Student: The target is spermine synthase from Verrucomicrobiota, possibly just one domain of it.

Target sequence: MIPFRNLAETRTPDGARFSLHEHDGEYFLKLNGRQLMGSNSTVSELLLADLACKFRCPVERPTVLIGGLGLGFSLRRVLEINGPHVLAQVSELLPEVVAWNREFLQNLNGKFLDDRRVEVLTRDVFDCIKNGAGQYDAILLDVDNGPTSFVQAKNSRIYSGKGLAMIRRALRPGGRVAFWSAEPEPLFLTSLSRAGFQAEEFEAKSHERAKRAAHRIYVGEVS

Starting minibinder: SREIIRRLYELLDELQGYIRAGNEKGIADTAVEIFDVLDDGPPSDEKIKFAEEAIEVSEELLKKYPELSKIIRGIIRILKMFRDEMKEEL

This is the structural model for those sequences.
Amino acid sequence: MIPFRNLAETRTPDGARFSLHEHDGEYFLKLNGRQLMGSNSTVSELLLADLACKFRCPVERPTVLIGGLGLGFSLRRVLEINGPHVLAQVSELLPEVVAWNREFLQNLNGKFLDDRRVEVLTRDVFDCIKNGAGQYDAILLDVDNGPTSFVQAKNSRIYSGKGLAMIRRALRPGGRVAFWSAEPEPLFLTSLSRAGFQAEEFEAKSHERAKRAAHRIYVGEVS
Amino acid sequence: SREIIRRLYELLDELQGYIRAGNEKGIADTAVEIFDVLDDGPPSDEKIKFAEEAIEVSEELLKKYPELSKIIRGIIRILKMFRDEMKEEL
Repeated sequence: MIPFRNLAETRTPDGARFSLHEHDGEYFLKLNGRQLMGSNSTVSELLLADLACKFRCPVERPTVLIGGLGLGFSLRRVLEINGPHVLAQVSELLPEVVAWNREFLQNLNGKFLDDRRVEVLTRDVFDCIKNGAGQYDAILLDVDNGPTSFVQAKNSRIYSGKGLAMIRRALRPGGRVAFWSAEPEPLFLTSLSRAGFQAEEFEAKSHERAKRAAHRIYVGEVS
Repeated sequence: SREIIRRLYELLDELQGYIRAGNEKGIADTAVEIFDVLDDGPPSDEKIKFAEEAIEVSEELLKKYPELSKIIRGIIRILKMFRDEMKEEL
């Protein structure tokens, strides 16, 4: 019987306990004791990156914005599937999450934070989007109360035309935004379509062996 | 503006009509327009009051139309999100 080890913890601005744990060689992020992310269950993070970066035409120097670092699997995948000229910007509002990846997760994905293709920004992802008109080929976002979206982010922005137009303006022609959602969001395709995206919904499993796809990924593409 | 608040209540009436008719496309289009109008301009006490009333109306409709529960719960969740964020800004 191998116990969980609490490696580090912090408080989010809204007072929730956010912690990094290790168990039997695997790593887990927990919010108020509930597991949000684990190194043994990465299917959604990889699929999110794959769908976001599924460009119709090859992009020689893609710029990719990643909302939240987590355990770094979306970052790793963005680096794996794009060439040596990708710029991967990681927007992580909690500097502790960056520090945990550097301190505890070097053999996992923390090493990629020193990759020359990676820029870590300690700020709200929507500030990056607001100030980044026409700068991104792909944007990866989490629509739920996960560690990448609920701290300081105004989650309502993704449900309004103004917020989605800001995202669309940040994308280059042919650019894509991909939204991960823990549960189906029945209004979201309507929201994306009204904002001028070509919108699509994809099923996503919580883990490789799941019989049912509990999660969704929504993709908006700019023509 | 008082016109924005008037528009919100008109949209709420339209939303209720589409729910009673079981018109899912109308429900979705109208709900998303409510969100657009809520996000138009600064937060206000009037917008917060609207969101609270719209939540109450939607919760009652959830009881009456369980076959539409998925989309009505989605509307309620997003309305609560707007309300809570506007309260924090004020």

Tutor: Every structure and binding outcome we discuss is a computer prediction, not a measurement.

Student: The first step is D39E. Asp39, in the binder's helix 2, rests against the target's loop residue Ser160 and hydrogen-bonds to it. What does a longer acid do?

Tutor: Predicted binding is weaker, so the starting design stays. Glu39 keeps Ser160 and adds hydrogen bonds with the target's Lys162, while the binder's Met81 loses touch with the target's Ser156. These contacts don't clearly explain the setback.

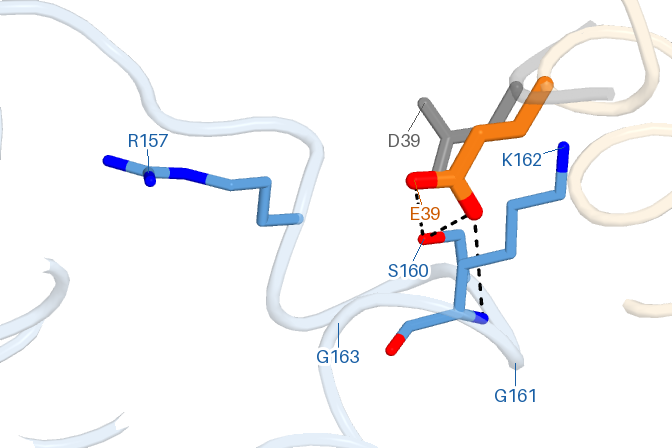
Close-up of D39E near the target's Ser160, Gly161 and Lys162, with the old side chain gray, the new one orange and target residues blue. These views use one predicted model apiece and draw its polar contacts as dashes; the description keeps to bonds found in a majority of the models.

Student: Next is A28K/D40E. Ala28, in helix 2, touches the target's Thr190, and the binder's loop residue Asp40 only grazes the target's Lys162.

Tutor: The modelled interface improves, and both swaps are carried forward. Lys28 lies against the target's Leu187 as well as Thr190, while Glu40 makes no lasting contact. The binder's Asp39 gains Lys162, and its Ile71 loses Leu187. Lysine's long hydrocarbon stem may cover this helical surface better than alanine does, but the credit belongs to the pair.

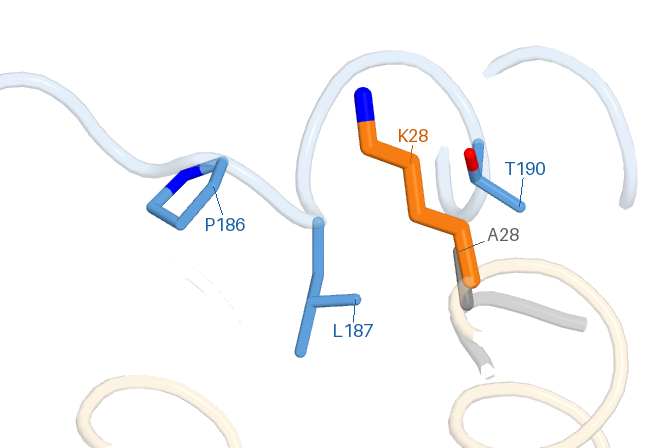
Close-up of A28K with the target's Pro186, Leu187 and Thr190.

Student: What about K28Q/I71L? Lys28 covers the target's Leu187 and Thr190, and Ile71, in the binder's helix 4, only skims the target's Pro186 and Leu187.

Tutor: That comes out behind in the prediction and is dropped. Gln28 touches the same residues as lysine, and Leu71 settles against Pro186. No lost contact accounts for the result, and neither swap can be singled out.

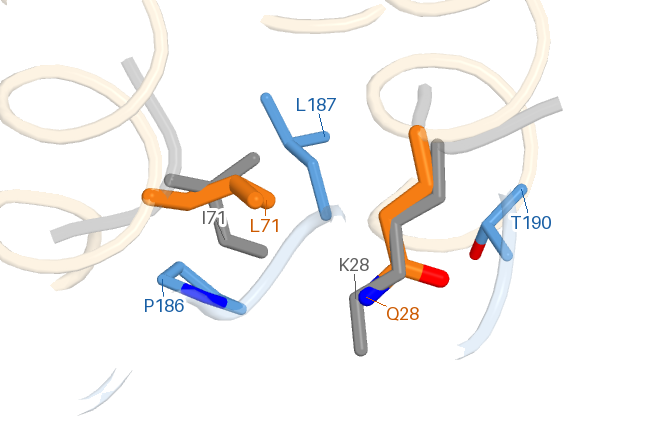
Close-up of K28Q/I71L with the target's Pro186, Leu187 and Thr190.

Student: And K28I alone, setting a branched hydrophobic residue where lysine meets Leu187 and Thr190?

Tutor: It is inferior by the score, so Lys28 stays. Ile28 keeps both neighbours and the binder's Ile71 reaches Pro186, but its Val32 loses the target's Ser191. A stiffer, branched side chain may seat helix 2 less comfortably.

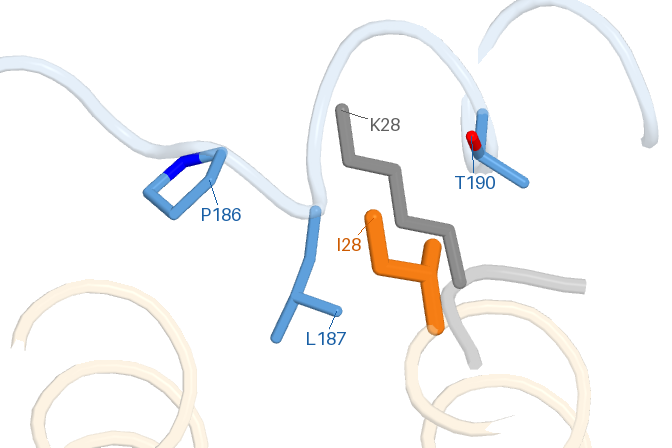
Close-up of K28I with the target's Pro186, Leu187 and Thr190.

Student: Then R77F. Arg77, in helix 4, forms a salt bridge with the target's loop residue Glu185.

Tutor: The modelled interface deteriorates sharply, and the swap is discarded. Phe77 touches the target's Asn145 instead. The bridge goes, as do Val32's contact with Ser191 and a hydrogen bond from the binder's Glu85 to the target's Asn155 backbone. With losses so scattered, the bridge alone may not be the explanation.

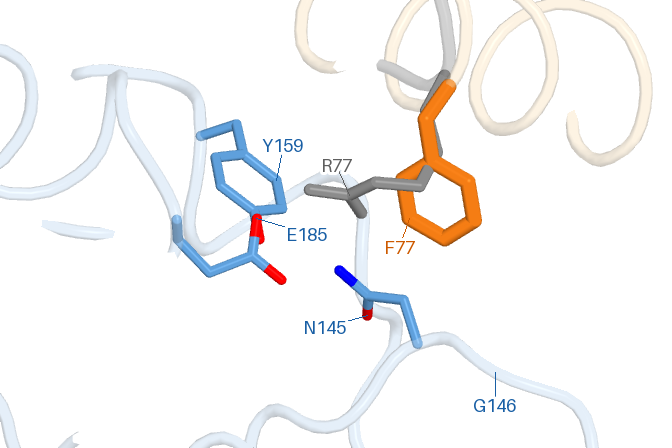
Close-up of R77F with the target's Asn145, Tyr159 and Glu185.

Student: G74A/E85D changes helix 4 in two places. Gly74 hardly reaches the target's Leu187. Glu85 lies against the target's Lys154 and hydrogen-bonds to Ser156 and to the backbone of Asn155 and Ser156.

Tutor: Predicted binding is stronger, making this the best design so far. Ala74 meets Pro186, and Asp85 keeps glutamate's contacts. The binder's Ile71 regains Leu187, and its Phe82 meets the target's Tyr159. Alanine may fill a small gap and steady the helix, while the shorter acid may hold the loop with less flexing, though their contributions can't be separated.

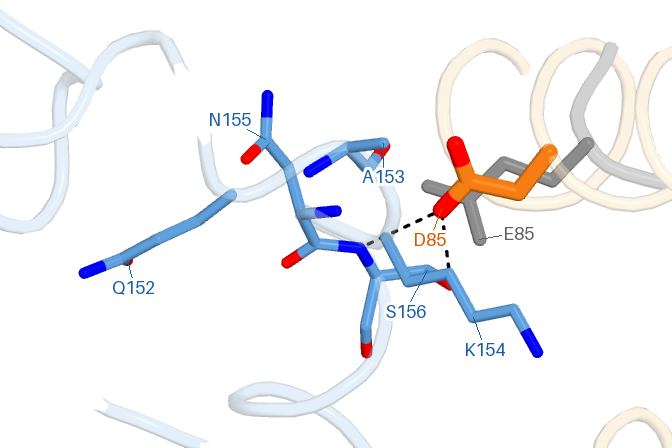
Close-up of E85D with the target's Lys154, Asn155 and Ser156.

Student: How about I78W/D85S? Ile78, in helix 4, sits against the target's Tyr159, and Asp85 holds the loop from Lys154 to Ser156.

Tutor: The pair is predicted to be neutral and isn't kept. Trp78 spreads over the target's Tyr159, Leu187 and Phe188 and hydrogen-bonds to Glu185. Ser85 retains only a hydrogen bond to Ser156, and the binder's Phe35 loses Tyr159 and Leu187. Tryptophan may be taking over its neighbour's territory, with gains and losses cancelling.

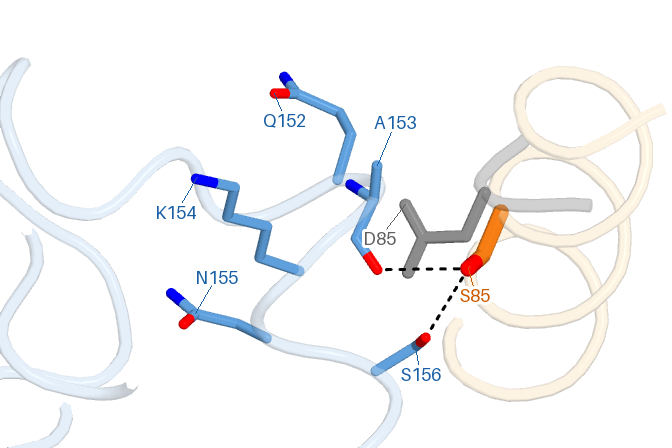
Close-up of D85S with the target's Lys154, Asn155 and Ser156.

Student: Next is V32Y/I71T. Val32, in helix 2, nestles against Thr190, Ser191 and Arg194 on a target helix, and Ile71 touches the target's Leu187.

Tutor: This falls far behind in the prediction, so neither swap stays. The binder docks differently, with Tyr32 against Leu187 and Thr71 only brushing Pro186. Tyrosine may be too big for valine's niche, though trading a hydrophobic isoleucine for threonine could also matter.

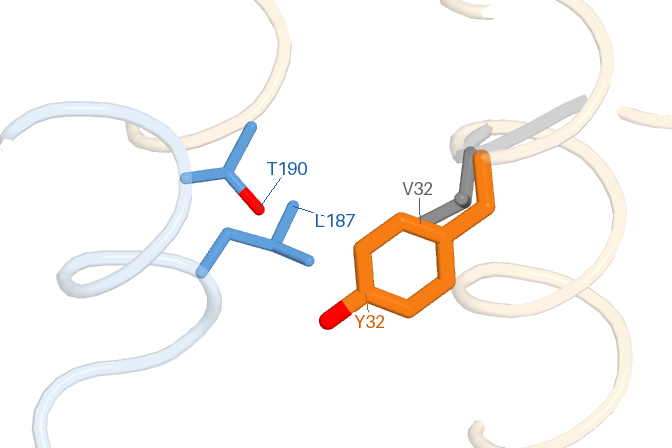
Close-up of V32Y with the target's Leu187 and Thr190, the earlier binder overlaid on the new pose.

Student: What does D36F do? Asp36, in helix 2, makes a salt bridge with the target's Arg194 and a hydrogen bond to the backbone of its Gly161.

Tutor: It is superior by the score and becomes the best design so far. Phe36 fits against the target's Ser160, Gly161, Leu164, Arg194 and Ala195. The binder's Glu33 now pairs with Arg194, Asp39 bonds to the Lys162 backbone and Ile78 reaches Leu187, although Phe35 loses Tyr159. The ring probably fills a largely nonpolar hollow that aspartate couldn't, while Glu33 looks after the charge.

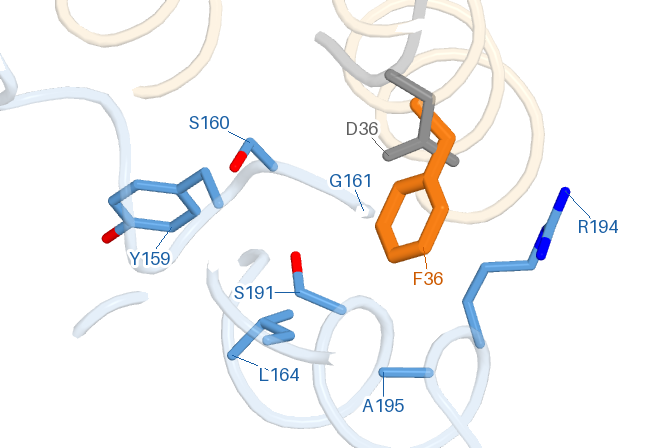
Close-up of D36F with the target's Ser160, Gly161, Leu164, Arg194 and Ala195.

Student: On that background, what about K28Q/D85E? Lys28 lies on the target's Leu187 and Thr190, and Asp85 grips its Lys154 to Ser156 loop.

Tutor: Predicted binding is about the same, so nothing is replaced. Gln28 keeps lysine's contacts and adds a hydrogen bond to the Pro186 backbone. Glu85 still bonds to Ser156 but gives up Lys154 and the Asn155 backbone bond. The binder's Glu89 loses its salt bridge to Lys154, Ile78 loses Leu187 and Met81 loses Tyr159. These positions seem to allow some polar alternatives.

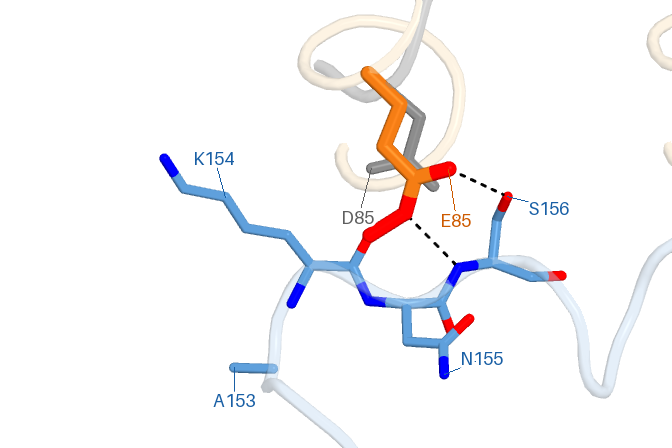
Close-up of D85E with the target's Lys154, Asn155 and Ser156.

Student: And K28Q/I75A? Lys28 has those same neighbours, while Ile75, in helix 4, makes only glancing contact with the target's Leu187.

Tutor: The modelled interface holds level, and the pair is set aside. Gln28 again bonds to the Pro186 backbone, Ala75 remains marginal, and the binder's Ala74 now reaches Leu187. That suggests isoleucine's bulk adds little to the interface here.

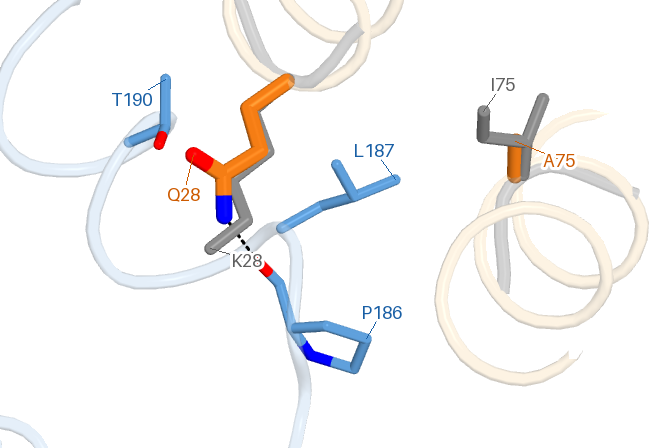
Close-up of K28Q/I75A with the target's Pro186, Leu187 and Thr190.

Student: Then F36S/E89L. Phe36 occupies the hollow by the target's Gly161 and Leu164, and Glu89, in helix 4, forms a salt bridge with the target's Lys154.

Tutor: Predicted binding is much weaker, and both swaps are dropped. Neither new residue holds on to the target, and the binder takes up another pose. Losing the ring, the charge pair or both could be responsible.

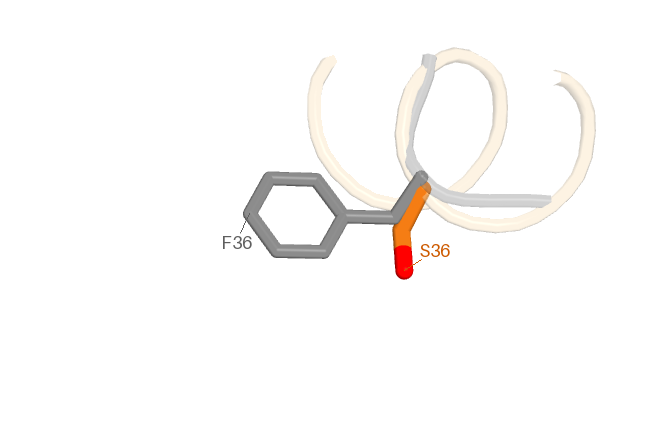
Close-up of F36S, with the earlier binder overlaid on the new pose.

Student: What of K70D/R77W? Lys70, in helix 4, just brushes the target's Pro186, and Arg77 pairs with its Glu185.

Tutor: They draw level in the prediction and aren't adopted. Asp70 stays peripheral, and Trp77 finds no stable partner. So the Glu185 bridge appears dispensable in this variant. The contacts don't show why phenylalanine fared so poorly here in an earlier background.

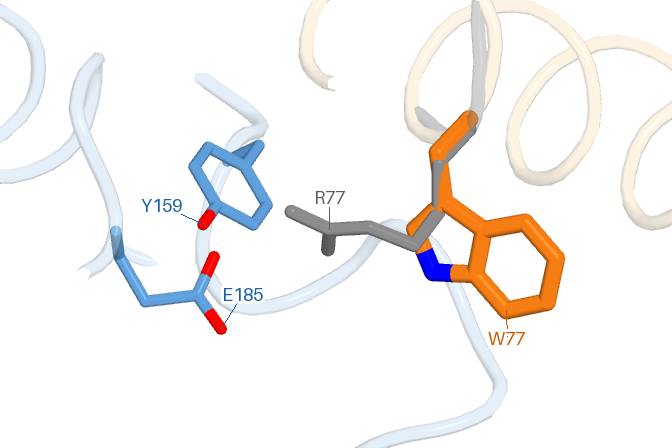
Close-up of R77W with the target's Tyr159 and Glu185.

Student: What about F36S by itself, replacing the ring that lies against the target's Ser160, Gly161, Leu164, Arg194 and Ala195?

Tutor: It is predicted to be strongly deleterious, so Phe36 stays. Ser36 makes no persistent contact and the binder shifts. Its Lys28, Ala31 and Val32 lose Thr190, Leu187 and Ser191 respectively, while Lys70 and Arg77 find new contacts. This swap alone is enough for a large loss, probably because serine supplies neither the ring's bulk nor aspartate's charge to anchor helix 2.

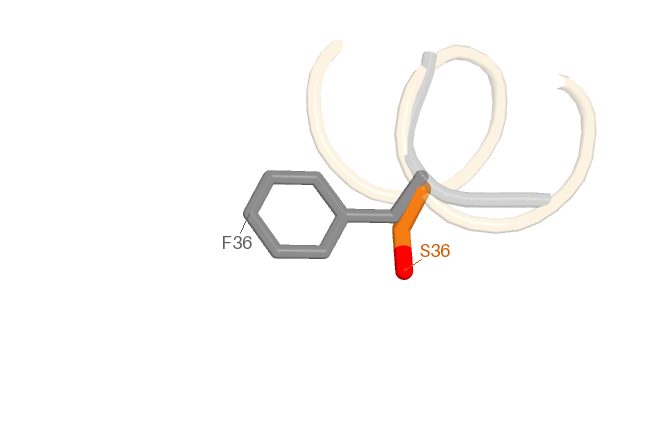
Close-up of F36S as a single swap, with the earlier binder overlaid on the new pose.

Student: And K70E, reversing the charge of a residue that only skims the target's Pro186?

Tutor: By the score there is little difference, and Lys70 is retained. Glu70 is just as distant from the target, so charge at this edge seems to matter little.

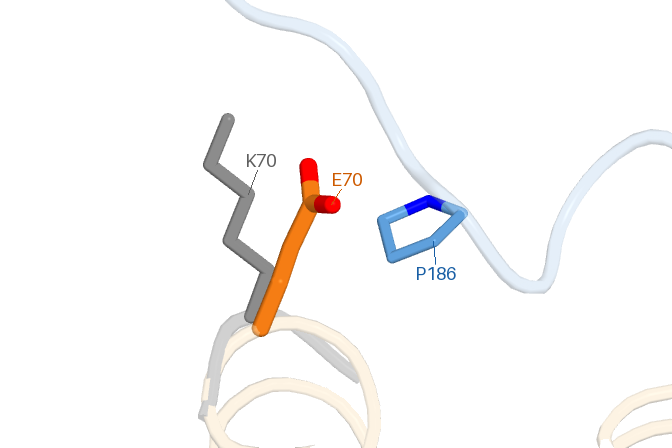
Close-up of K70E with the target's Pro186.

Student: What happens with F36W/A74I? Phe36 sits in its hollow, and Ala74 touches the target's Pro186.

Tutor: The modelled interface deteriorates, and the pair is dropped. Trp36 keeps the hollow's contacts except Ser160, and Ile74 adds Leu187. The binder's Phe35 regains Tyr159 and Asp39 pairs with Lys154, but Lys28 loses Thr190, Ala31 loses Leu187 and Met81 loses Tyr159. Extra bulk at either position may prop the helices away from the target.

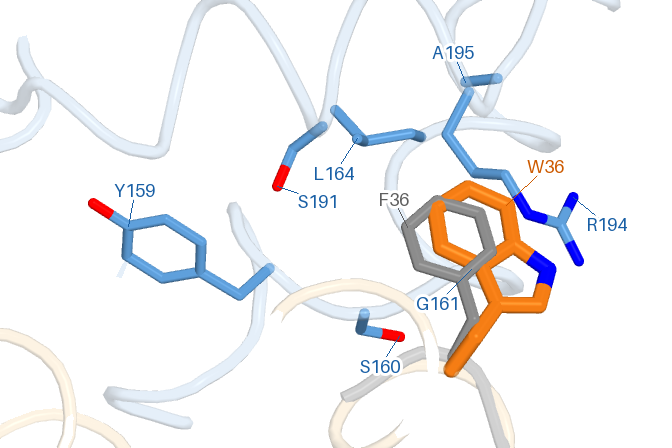
Close-up of F36W with the target's Ser160, Gly161, Leu164, Arg194 and Ala195.

Student: Which design is best overall?

Tutor: The one carrying A28K/D36F/D40E/G74A/E85D. Its predicted binding is far stronger than the starting design's, and its interface is modelled with confidence.

Final sequence: SREIIRRLYELLDELQGYIRAGNEKGIKDTAVEIFFVLDEGPPSDEKIKFAEEAIEVSEELLKKYPELSKIIRAIIRILKMFRDDMKEEL

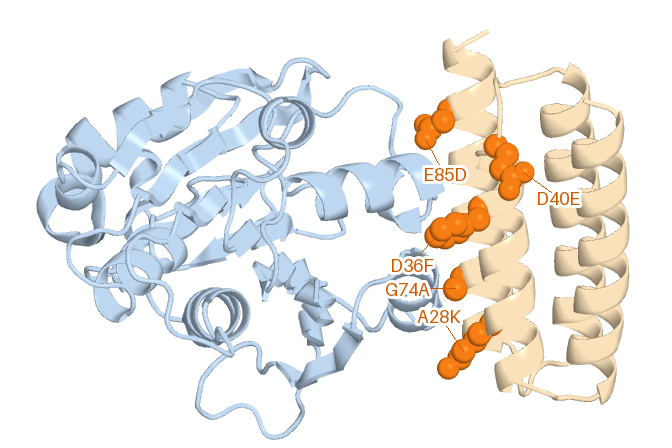
The whole final complex, with the target pale blue, the binder pale orange and side chains that differ from the start as orange spheres.

Student: So what does this target want from a binder?

Tutor: The predictions most clearly favor phenylalanine at binder position 36, filling the hollow by the target's Gly161, Leu164 and Ala195, with Glu33 nearby to pair with Arg194. Along helix 2, they also favor a compact valine at 32, lysine or perhaps glutamine at 28, and aspartate over glutamate at 39.

The target's Tyr159, Pro186 and Leu187 form a hydrophobic surface, covered in the best model by the binder's Ala31, Phe35, Ile71, Ala74, Ile78, Met81 and Phe82. Acids at binder positions 85 and 89 suit the target's Lys154 to Ser156 loop, while 70 and 75 look tolerant.

The predictions argue against serine at 36, isoleucine at 28 and phenylalanine at 77, even though arginine there isn't always needed. Bulkier residues at 32, 36 and 74 also look risky, but that evidence comes only from paired swaps. Throughout, a side chain that fits without displacing its neighbours tends to be favored over one that merely touches more of the target.